Antibody replacements against a PepSY domain-containing protein

The target is a PepSY domain-containing protein from Alphaproteobacteria: MRTLFAAAVVAALTLTAAPQAFASGVTLTPETEAAIRTKLTAEGYDVSKIKTEDGLYEAYVRTKDGKKQELFLDQTLTVVRTKTQN

The starting antibody Fv, numbered sequentially along each chain, is: VH: EVQLLESGGGLVQPGGSLRLSCAASGFTFSRYRMNWVRQAPGKGLEWVSSISGDGSITYYADSVKGRFTISRDNSKNTLYLQMNSLRAEDTAVYYCAGGGSGDYGPVWGQGTTVTVSS VL: DIQMTQSPSSLSASVGDRVTITCRSSQRIAVFLNWYQQKPGKAPKLLIFVASKLQSGVPSRFRGSGSETDFTLTISGLQPEDSATYYCQQSLLYPLTFGGGTKVEIK

Predicted complex (target, then binder):
Amino acid sequence: MRTLFAAAVVAALTLTAAPQAFASGVTLTPETEAAIRTKLTAEGYDVSKIKTEDGLYEAYVRTKDGKKQELFLDQTLTVVRTKTQN
Amino acid sequence: EVQLLESGGGLVQPGGSLRLSCAASGFTFSRYRMNWVRQAPGKGLEWVSSISGDGSITYYADSVKGRFTISRDNSKNTLYLQMNSLRAEDTAVYYCAGGGSGDYGPVWGQGTTVTVSS
Amino acid sequence: DIQMTQSPSSLSASVGDRVTITCRSSQRIAVFLNWYQQKPGKAPKLLIFVASKLQSGVPSRFRGSGSETDFTLTISGLQPEDSATYYCQQSLLYPLTFGGGTKVEIK
């Protein structure tokens, strides 16, 4: 791999200082689980299970229509990916 | 290195159209929600639209709903914003923003300027 | 929609000062609040997420606190490079909303 960027790497490059030791990326605690449940319940989801997957939080939810979804959240507790079952 | 680079801005008449692009590199693009955020001259930040990693779910601000369409092509690592029926109040710098697990924090591009004037 | 009110809209301070910026939401948002820094002509940069967690690479003089409706960003030992506009942003509900910004100037 080659470094292709100029020396003036800045805020847009938040960081490769990437502490590459962060293989999982997130840690599930009771506090974080409660926060995720609060967020997803406020969005109208029925939340059944929360775990970690591939460095993200993964929430198993149902929509108001009853459709099953998996929602993935990053360390900022932002939903970054959605996977719809069926 | 993680980068986002917007393009496609320009000068356009009211009622016109533009398509913005945001080229992503340095991370697994398809895993992350992406966003458009705009900033009118001298004003604060305004969220415009978001799209899930696989593109299946989209969200729009009320001010752009029905006129703007967010999309992505994960094979090209590119985010798009199709802007139709443009109005003077859409004049802004448009940023793409996203990314996000613990390996790479949220990333913003440098923005592309859209000017809507007669 | 959740309205975010920042205070003050601007301030002027000296290098080494402690600066406090507040953000109030129109409804309870638990800890779903981010802080961004934006320098003139540049894109915003994430400083703080989940109300109080420091983004990697951000100097420890930045601290976030608060929950529910009242949030604070504190800069302890203001530096020249901290001259910028600061925005809070709630991440609980769509539409995602930002505060009006606080411009910090070095005198």
């Amino acid at each position: 791999m080659r470094t292709l960027f100029a020396a003036a790497v800045v805020a847009a490059l938040t960081l490769t200082a990437a502490p590459q030791a962060f293989a999982s990326g997130v840690t599930l605690t009771p506090e974080t689980e409660a926060a995720i449940r609060t967020k997803l319940t406020a969005e109208g989801y029925d939340v059944s299970k929360i775990k970690t997957e591939d460095g993200l939080y993964e929430a198993y939810v149902r929509t108001k229509d009853g459709k099953k979804q998996e929602l993935f959240l990053d360390q900022t507790l932002t939903v970054v990916r959605t996977k719809t079952q069926n | 290195e993680v980068q986002l680079l917007e393009s496609g801005g320009g000068l356009v008449q009211p009622g016109g159209s533009l398509r913005l692009s945001c080229a992503a590199s340095g991370f697994t693009f398809s895993r992350y929600r992406m966003n458009w955020v705009r900033q009118a001259p001298g004003k604060g930040l305004e969220w415009v639209s978001s799209i899930s990693g696989d593109g299946s779910i989209t969200y729009y601000a009320d001010s752009v709903k029905g006129r703007f369409t967010i999309s992505r092509d994960n094979s090209k690592n590119t985010l798009y914003l199709q802007m139709n029926s443009l109005r003077a109040e859409d004049t802004a710098v448009y940023y793409c923003a996203g990314g996000g697990s613990g390996d790479y924090g949220p990333v913003w591009g440098q923005g592309t300027t859209v000017t809507v004037s007669s | 929609d959740i309205q975010m009110t920042q205070s003050p809209s601007s301030l002027s301070a000296s290098v080494g000062d402690r600066v406090t910026i507040t953000c109030r939401s129109s409804q309870r948002i638990a800890v779903f609040l981010n802080w961004y820094q934006q320098k003139p002509g540049k894109a915003p940069k994430l400083l703080i997420f989940v109300a109080s967690k420091l983004q990697s690479g951000v100097p420890s003089r930045f601290r976030g606190s608060g929950s529910e409706t009242d949030f604070t960003l504190t800069i302890s030992g203001l530096q020249p490079e901290d001259s910028a506009t600061y925005y809070c942003q709630q991440s609980l509900l769509y539409p995602l909303t930002f505060g009006g910004g606080t411009k910090v100037e070095i005198k």

All structures and effects of sequence changes described here are inferred from computational predictions rather than measured.

With the starting design as the template, meaning the best design so far, would you expect heavy-chain S56N/G102S with light-chain F49Y to destabilise the complex? No, predicted stability stays about the same, so the template stands. In it, light-chain framework residue F49 rests against target Q75 and T76, heavy-chain G102 grazes target G25 and Q75, and heavy-chain S56 has no consistent partner. The variant cannot be placed reliably, so its new contacts are unknown.

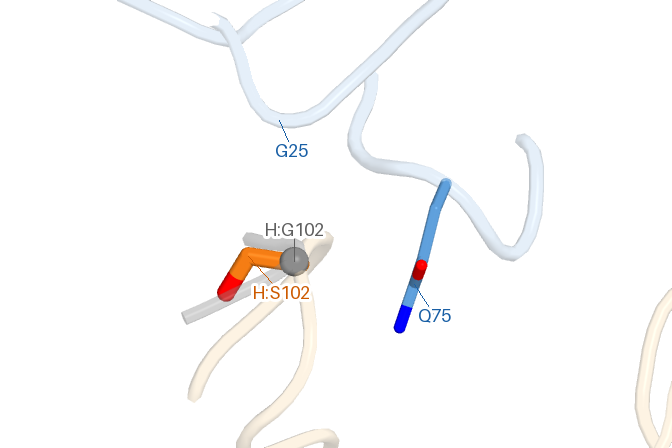
Heavy-chain G102S is overlaid on the template's pose near target G25 and Q75, with the old residue gray, the new one orange and target residues blue. These views use one predicted model apiece and draw its polar contacts as dashes; the text goes by what most predictions agree on, which may be fewer bonds.

What would you expect heavy-chain D54T with light-chain L92F/L93P to do to binding strength, if anything? Probably weaken it, by prediction, and the set is dropped. In the template, light-chain L92 and L93 of CDR-L3 lie against target helix residues K39 and A42 respectively, while heavy-chain D54 skims target T82. The variant's pose is uncertain. Proline could distort the loop, but this round cannot single out one replacement.

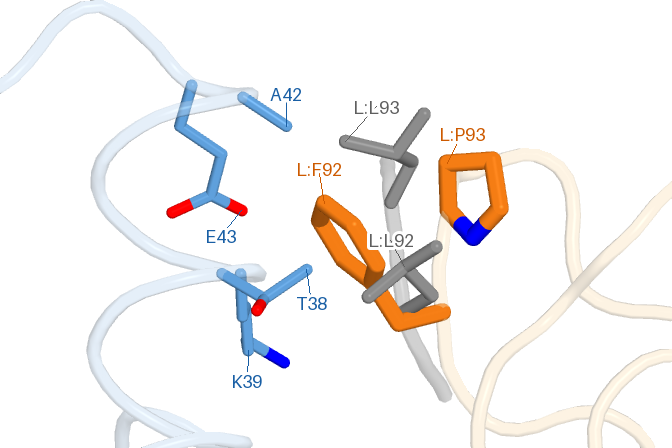
Light-chain L92F/L93P is shown with target T38, K39, A42 and E43.

Does heavy-chain P106T with light-chain L93M help or hurt? It hurts predicted binding, and neither is kept. Heavy-chain P106 only brushes target T76, and light-chain L93 meets target A42; their successors cannot be located with confidence. Losing a rigid proline or exchanging branched leucine for flexible methionine might each loosen the fit.

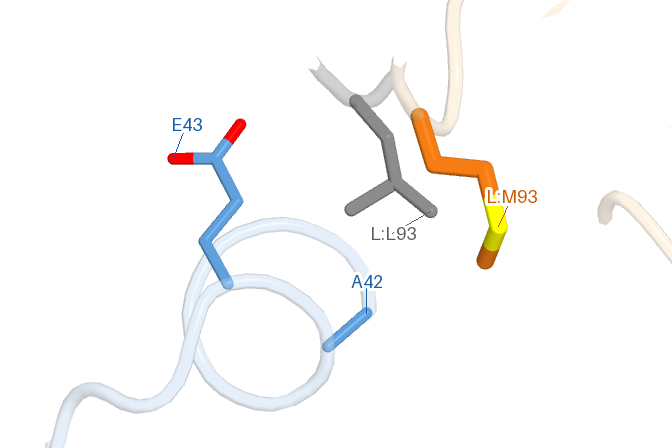
Light-chain L93M is shown with target A42 and E43.

Could you tell me whether light-chain L92Y improves affinity? No, predicted affinity is steady, and leucine stays. Tyrosine retains the contact with target K39, adds a backbone hydrogen bond to it and reaches target A42. These extra contacts do not explain the flat result.

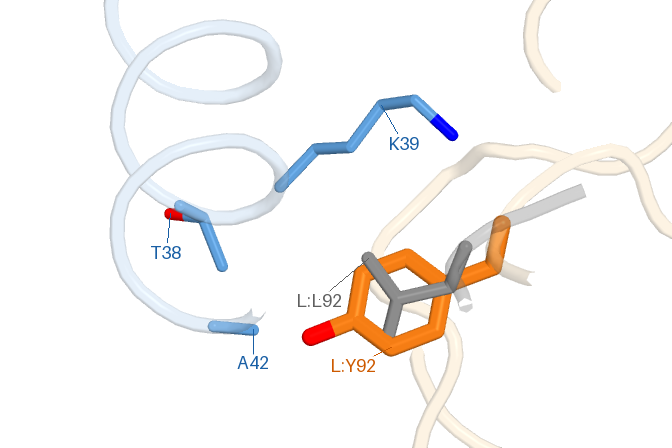
Light-chain L92Y is shown with target T38, K39 and A42.

Would light-chain L92F hurt the binder's grip? No, it is predicted to improve it, and this variant becomes the template. The pose shifts, and the ring lies across target T38, K39 and A42, with a backbone hydrogen bond to K39. Phenylalanine plausibly covers the helix's nonpolar surface better than leucine, while tyrosine's hydroxyl may offset that benefit. The second round's loss therefore seems to involve heavy-chain D54T or light-chain L93P.

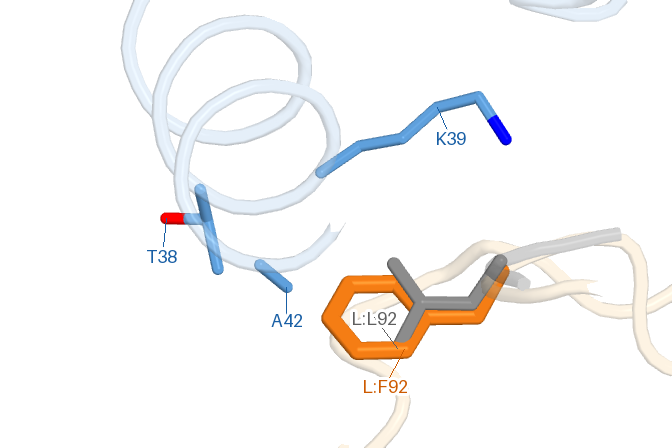
Light-chain L92F is shown with target T38, K39 and A42.

If the template acquires light-chain L93Q, which direction would binding move? Sharply downward, the prediction says, so leucine is retained. In the template it sits against target A42 and E43, whereas the glutamine variant has no dependable pose. A polar amide probably suits the alanine methyl group and glutamate's hydrocarbon stem poorly.

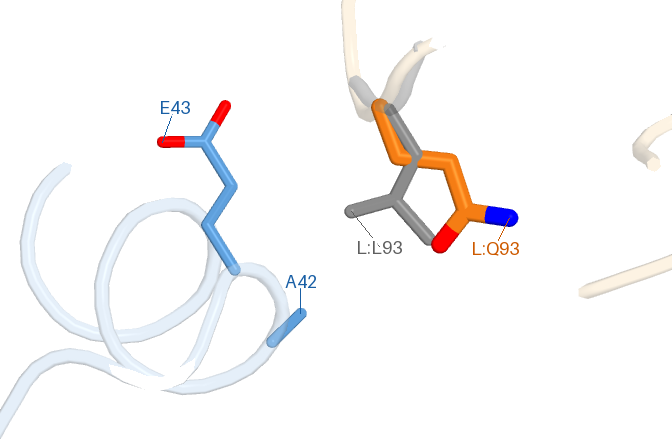
Light-chain L93Q is overlaid on the template's pose near target A42 and E43.

Would you expect heavy-chain R31W to destabilise the complex? Yes, the modelled complex is likely destabilised, and arginine stays. This CDR-H1 arginine lies near target R81, so removing its positive charge looks attractive. Yet tryptophan makes only glancing contact with target V80 and R81 in an altered pose, suggesting that its bulk finds no snug site.

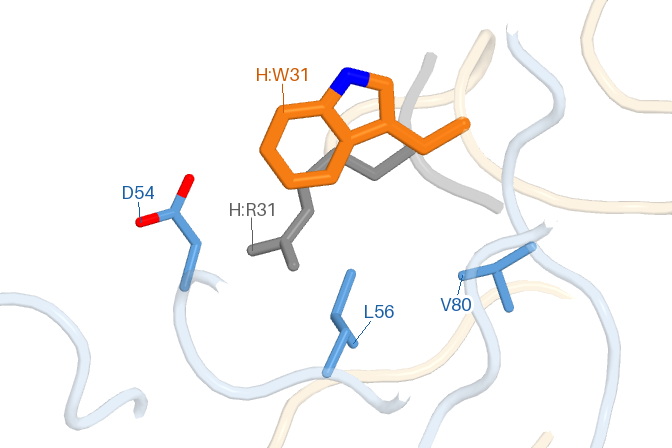
Heavy-chain R31W is shown with target D54, L56 and V80.

What, if anything, would heavy-chain G102H do to binding strength? Probably nothing, as computed, and the template is unchanged. This CDR-H3 glycine hydrogen-bonds through its backbone to target Q75. With histidine the binder repositions, and the new residue meets target G25 and G55 and bonds to the backbone of target D54. One set of contacts appears to substitute for another.

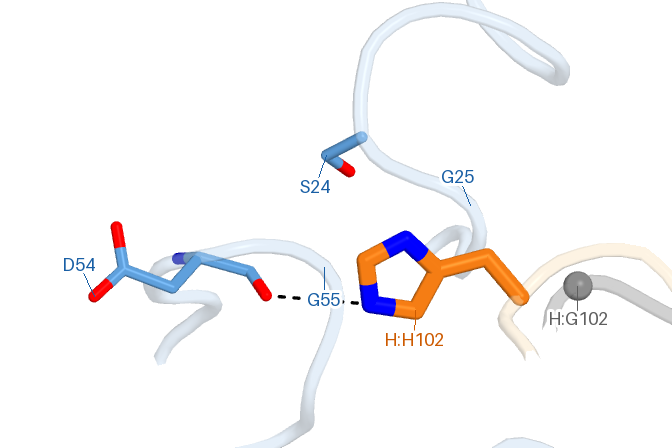
Heavy-chain G102H is shown with target S24, G25, D54 and G55.

Does light-chain V31W help or hurt? It is predicted to hurt and is discarded. The CDR-L1 valine just reaches target A35, and no trustworthy pose emerges with tryptophan. There may be too little room beside the helix for so large a ring.

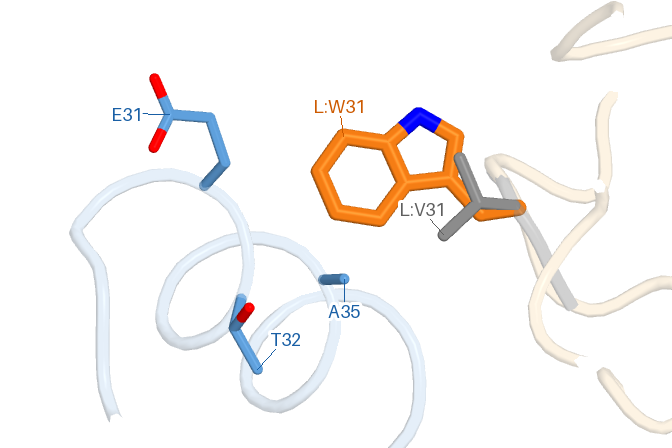
Light-chain V31W is shown with target E31, T32 and A35.

Can you say whether heavy-chain Y104L with light-chain F92E improves affinity? No, predicted affinity drops steeply, and both are rejected. Heavy-chain Y104 merely grazes target Q75, whereas light-chain F92 covers target T38, K39 and A42. The variant's placement is unresolved. Trading the phenylalanine ring for a charge is the likelier cause, despite the nearby lysine, although the two replacements are not separated.

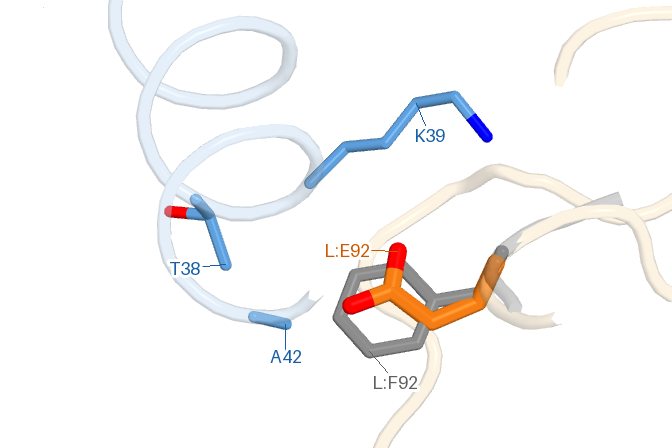
Light-chain F92E is overlaid on the template's pose near target T38, K39 and A42.

Would heavy-chain R33N hurt the binder's grip? No, the modelled grip improves, and the replacement joins the template. The CDR-H1 arginine lies against target T78 and shares a backbone-to-backbone hydrogen bond with target V80. After a shift in pose, asparagine contacts both and hydrogen-bonds to the backbone of target V79. A short polar side chain may fit better where the target's loop runs into a strand.

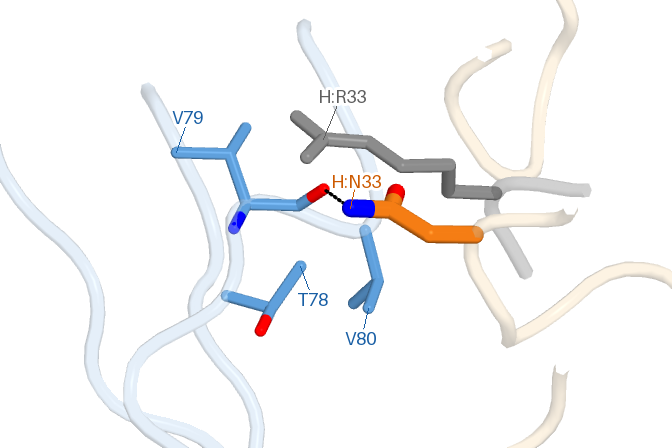
Heavy-chain R33N is shown with target T78, V79 and V80.

Suppose the template acquires heavy-chain S52L/Y59E and light-chain N34H: which way would binding move? Probably nowhere; the prediction stays flat, and the set is not adopted. Heavy-chain S52 in CDR-H2 skims target V79 and V80, while leucine, in a changed pose, leans on target T82. Light-chain H34 meets target T76, where asparagine has no lasting contact. Heavy-chain position 59 has no steady partner with either residue. Why the added contacts bring no gain is unclear.

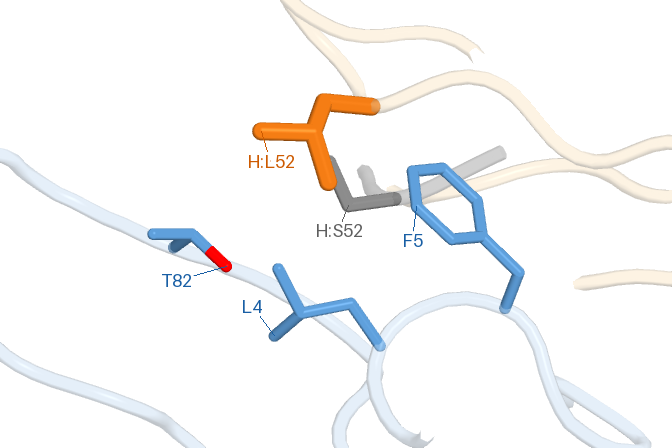
Heavy-chain S52L is shown with target L4, F5 and T82, with the template overlaid on the variant's pose.

Would you expect heavy-chain S52L with light-chain F32L/N34H to destabilise the complex? No, it is predicted to be stabilised, and all three carry forward. As the pose adjusts, heavy-chain L52 settles against target V80, which serine only skims. Light-chain L32 in CDR-L1 keeps phenylalanine's contacts with target K39 and L77 but gives up A35, and light-chain H34 brushes target T76. Heavy-chain Y104 also gains a backbone hydrogen bond to target Q75. The difference from the previous round could reflect adding light-chain F32L, omitting heavy-chain Y59E, or both.

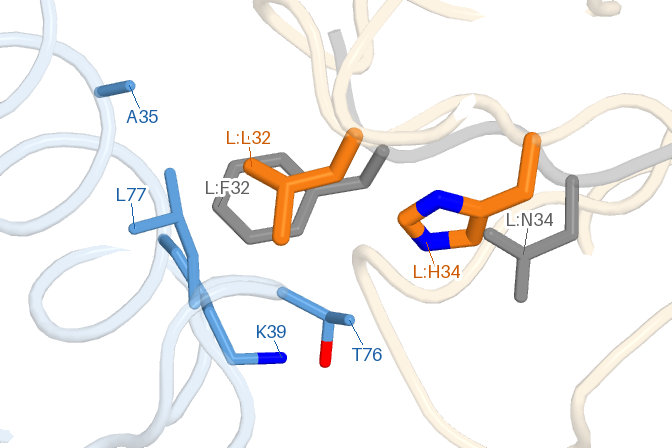
Light-chain F32L/N34H is shown with target A35, K39, T76 and L77.

What would you expect heavy-chain S50P to do to binding strength? Probably strengthen it, by prediction, and proline enters the template. Neither residue at this CDR-H2 position touches the target consistently, but the pose moves. Heavy-chain N33 gains a backbone-to-backbone hydrogen bond with target V80, and heavy-chain R31 comes against target R81 despite their like charges. Hydrogen bonds from heavy-chain R31 to target D54 and from heavy-chain Y104 to target Q75 disappear, as does the packing of light-chain F49 against target T76. The benefit is presumably indirect, perhaps through loop shape.

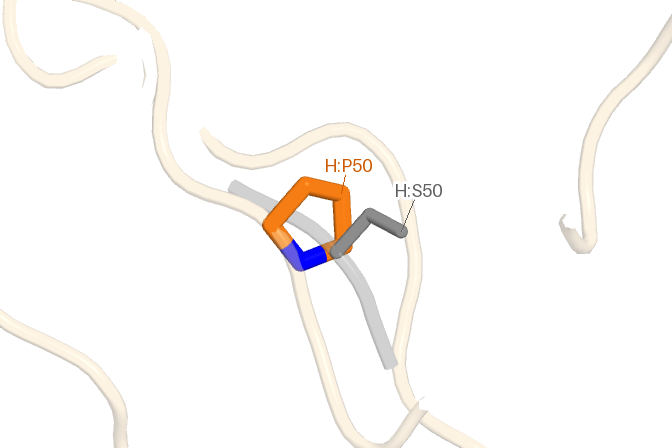
Heavy-chain S50P is shown with no target residue near enough to draw.

Does heavy-chain Y104T with light-chain Y94H help or hurt? It helps predicted binding, and both are kept. Heavy-chain position 104 grazes target Q75 before and after, while light-chain position 94 exchanges faint contact with target T78 and V79 for faint contact with target E43. Smaller side chains may ease crowding, but these contacts neither explain the gain nor assign it to one replacement.

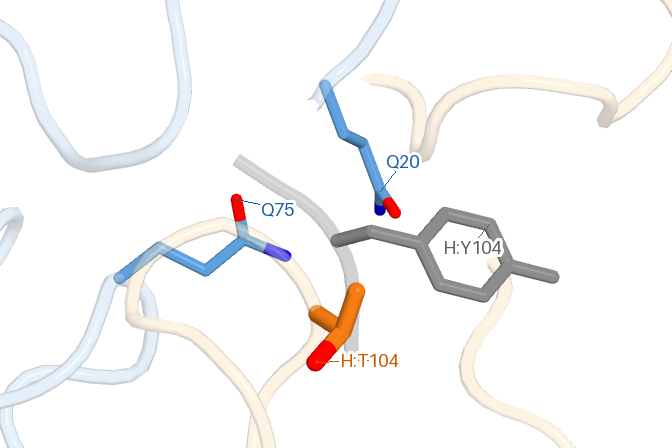
Heavy-chain Y104T is shown with target Q20 and Q75.

Could you tell me whether heavy-chain N33D improves affinity? No, computed affinity holds steady, so asparagine remains. Aspartate preserves the packing and backbone hydrogen bond with target V80 but brings a negative charge near target D74. Heavy-chain R31 gains contact with target D54 and a backbone hydrogen bond to target R81, while heavy-chain Y32 leaves target V80 and R81 for L56. The gains and costs may cancel.

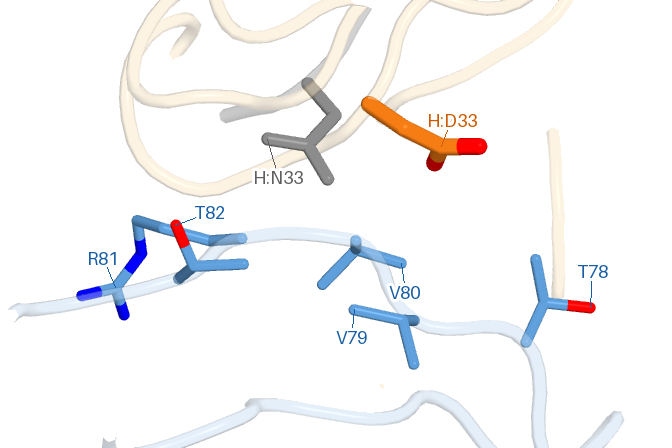
Heavy-chain N33D is shown with target T78, V79, V80, R81 and T82.

The best design overall carries heavy-chain R33N/S50P/S52L/Y104T and light-chain F32L/N34H/L92F/Y94H. Its interface is modelled with confidence, and it is predicted to bind far better than the start.

Its sequence is: VH: EVQLLESGGGLVQPGGSLRLSCAASGFTFSRYNMNWVRQAPGKGLEWVSPILGDGSITYYADSVKGRFTISRDNSKNTLYLQMNSLRAEDTAVYYCAGGGSGDTGPVWGQGTTVTVSS VL: DIQMTQSPSSLSASVGDRVTITCRSSQRIAVLLHWYQQKPGKAPKLLIFVASKLQSGVPSRFRGSGSETDFTLTISGLQPEDSATYYCQQSFLHPLTFGGGTKVEIK

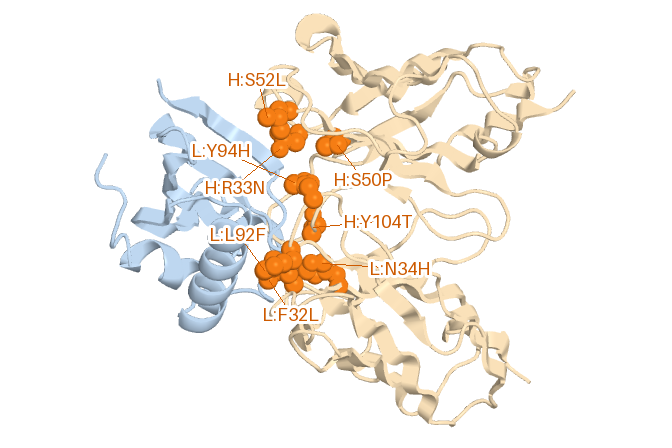
The whole final complex is shown with the target pale blue, the binder pale orange and the side chains that differ from the start as orange spheres.

On the target's helix, the predictions favor hydrophobic side chains: light-chain F92 across target T38, K39 and A42, light-chain L93 against target A42 and E43, and light-chain L32 bridging target K39 and loop residue L77. The backbones of light-chain S91 and F92 also hydrogen-bond to target K39.

At the loop containing target Q75 and T76, they favor hydrogen-bonding partners, supplied by light-chain H34, Q55 and S91 and the backbones of heavy-chain G102 and D103, with light-chain F49 resting alongside. Along the strand from target V80 to T82, they favor a short polar residue at heavy-chain 33, accompanied by packing from heavy-chain Y32 and L52 and supported indirectly by proline at heavy-chain 50.

The predictions argue against glutamine at light-chain 93 and tryptophan at position 31 of either chain. Glutamate at light-chain 92 and proline or methionine at light-chain 93 are also suspect, though each appears only alongside other replacements.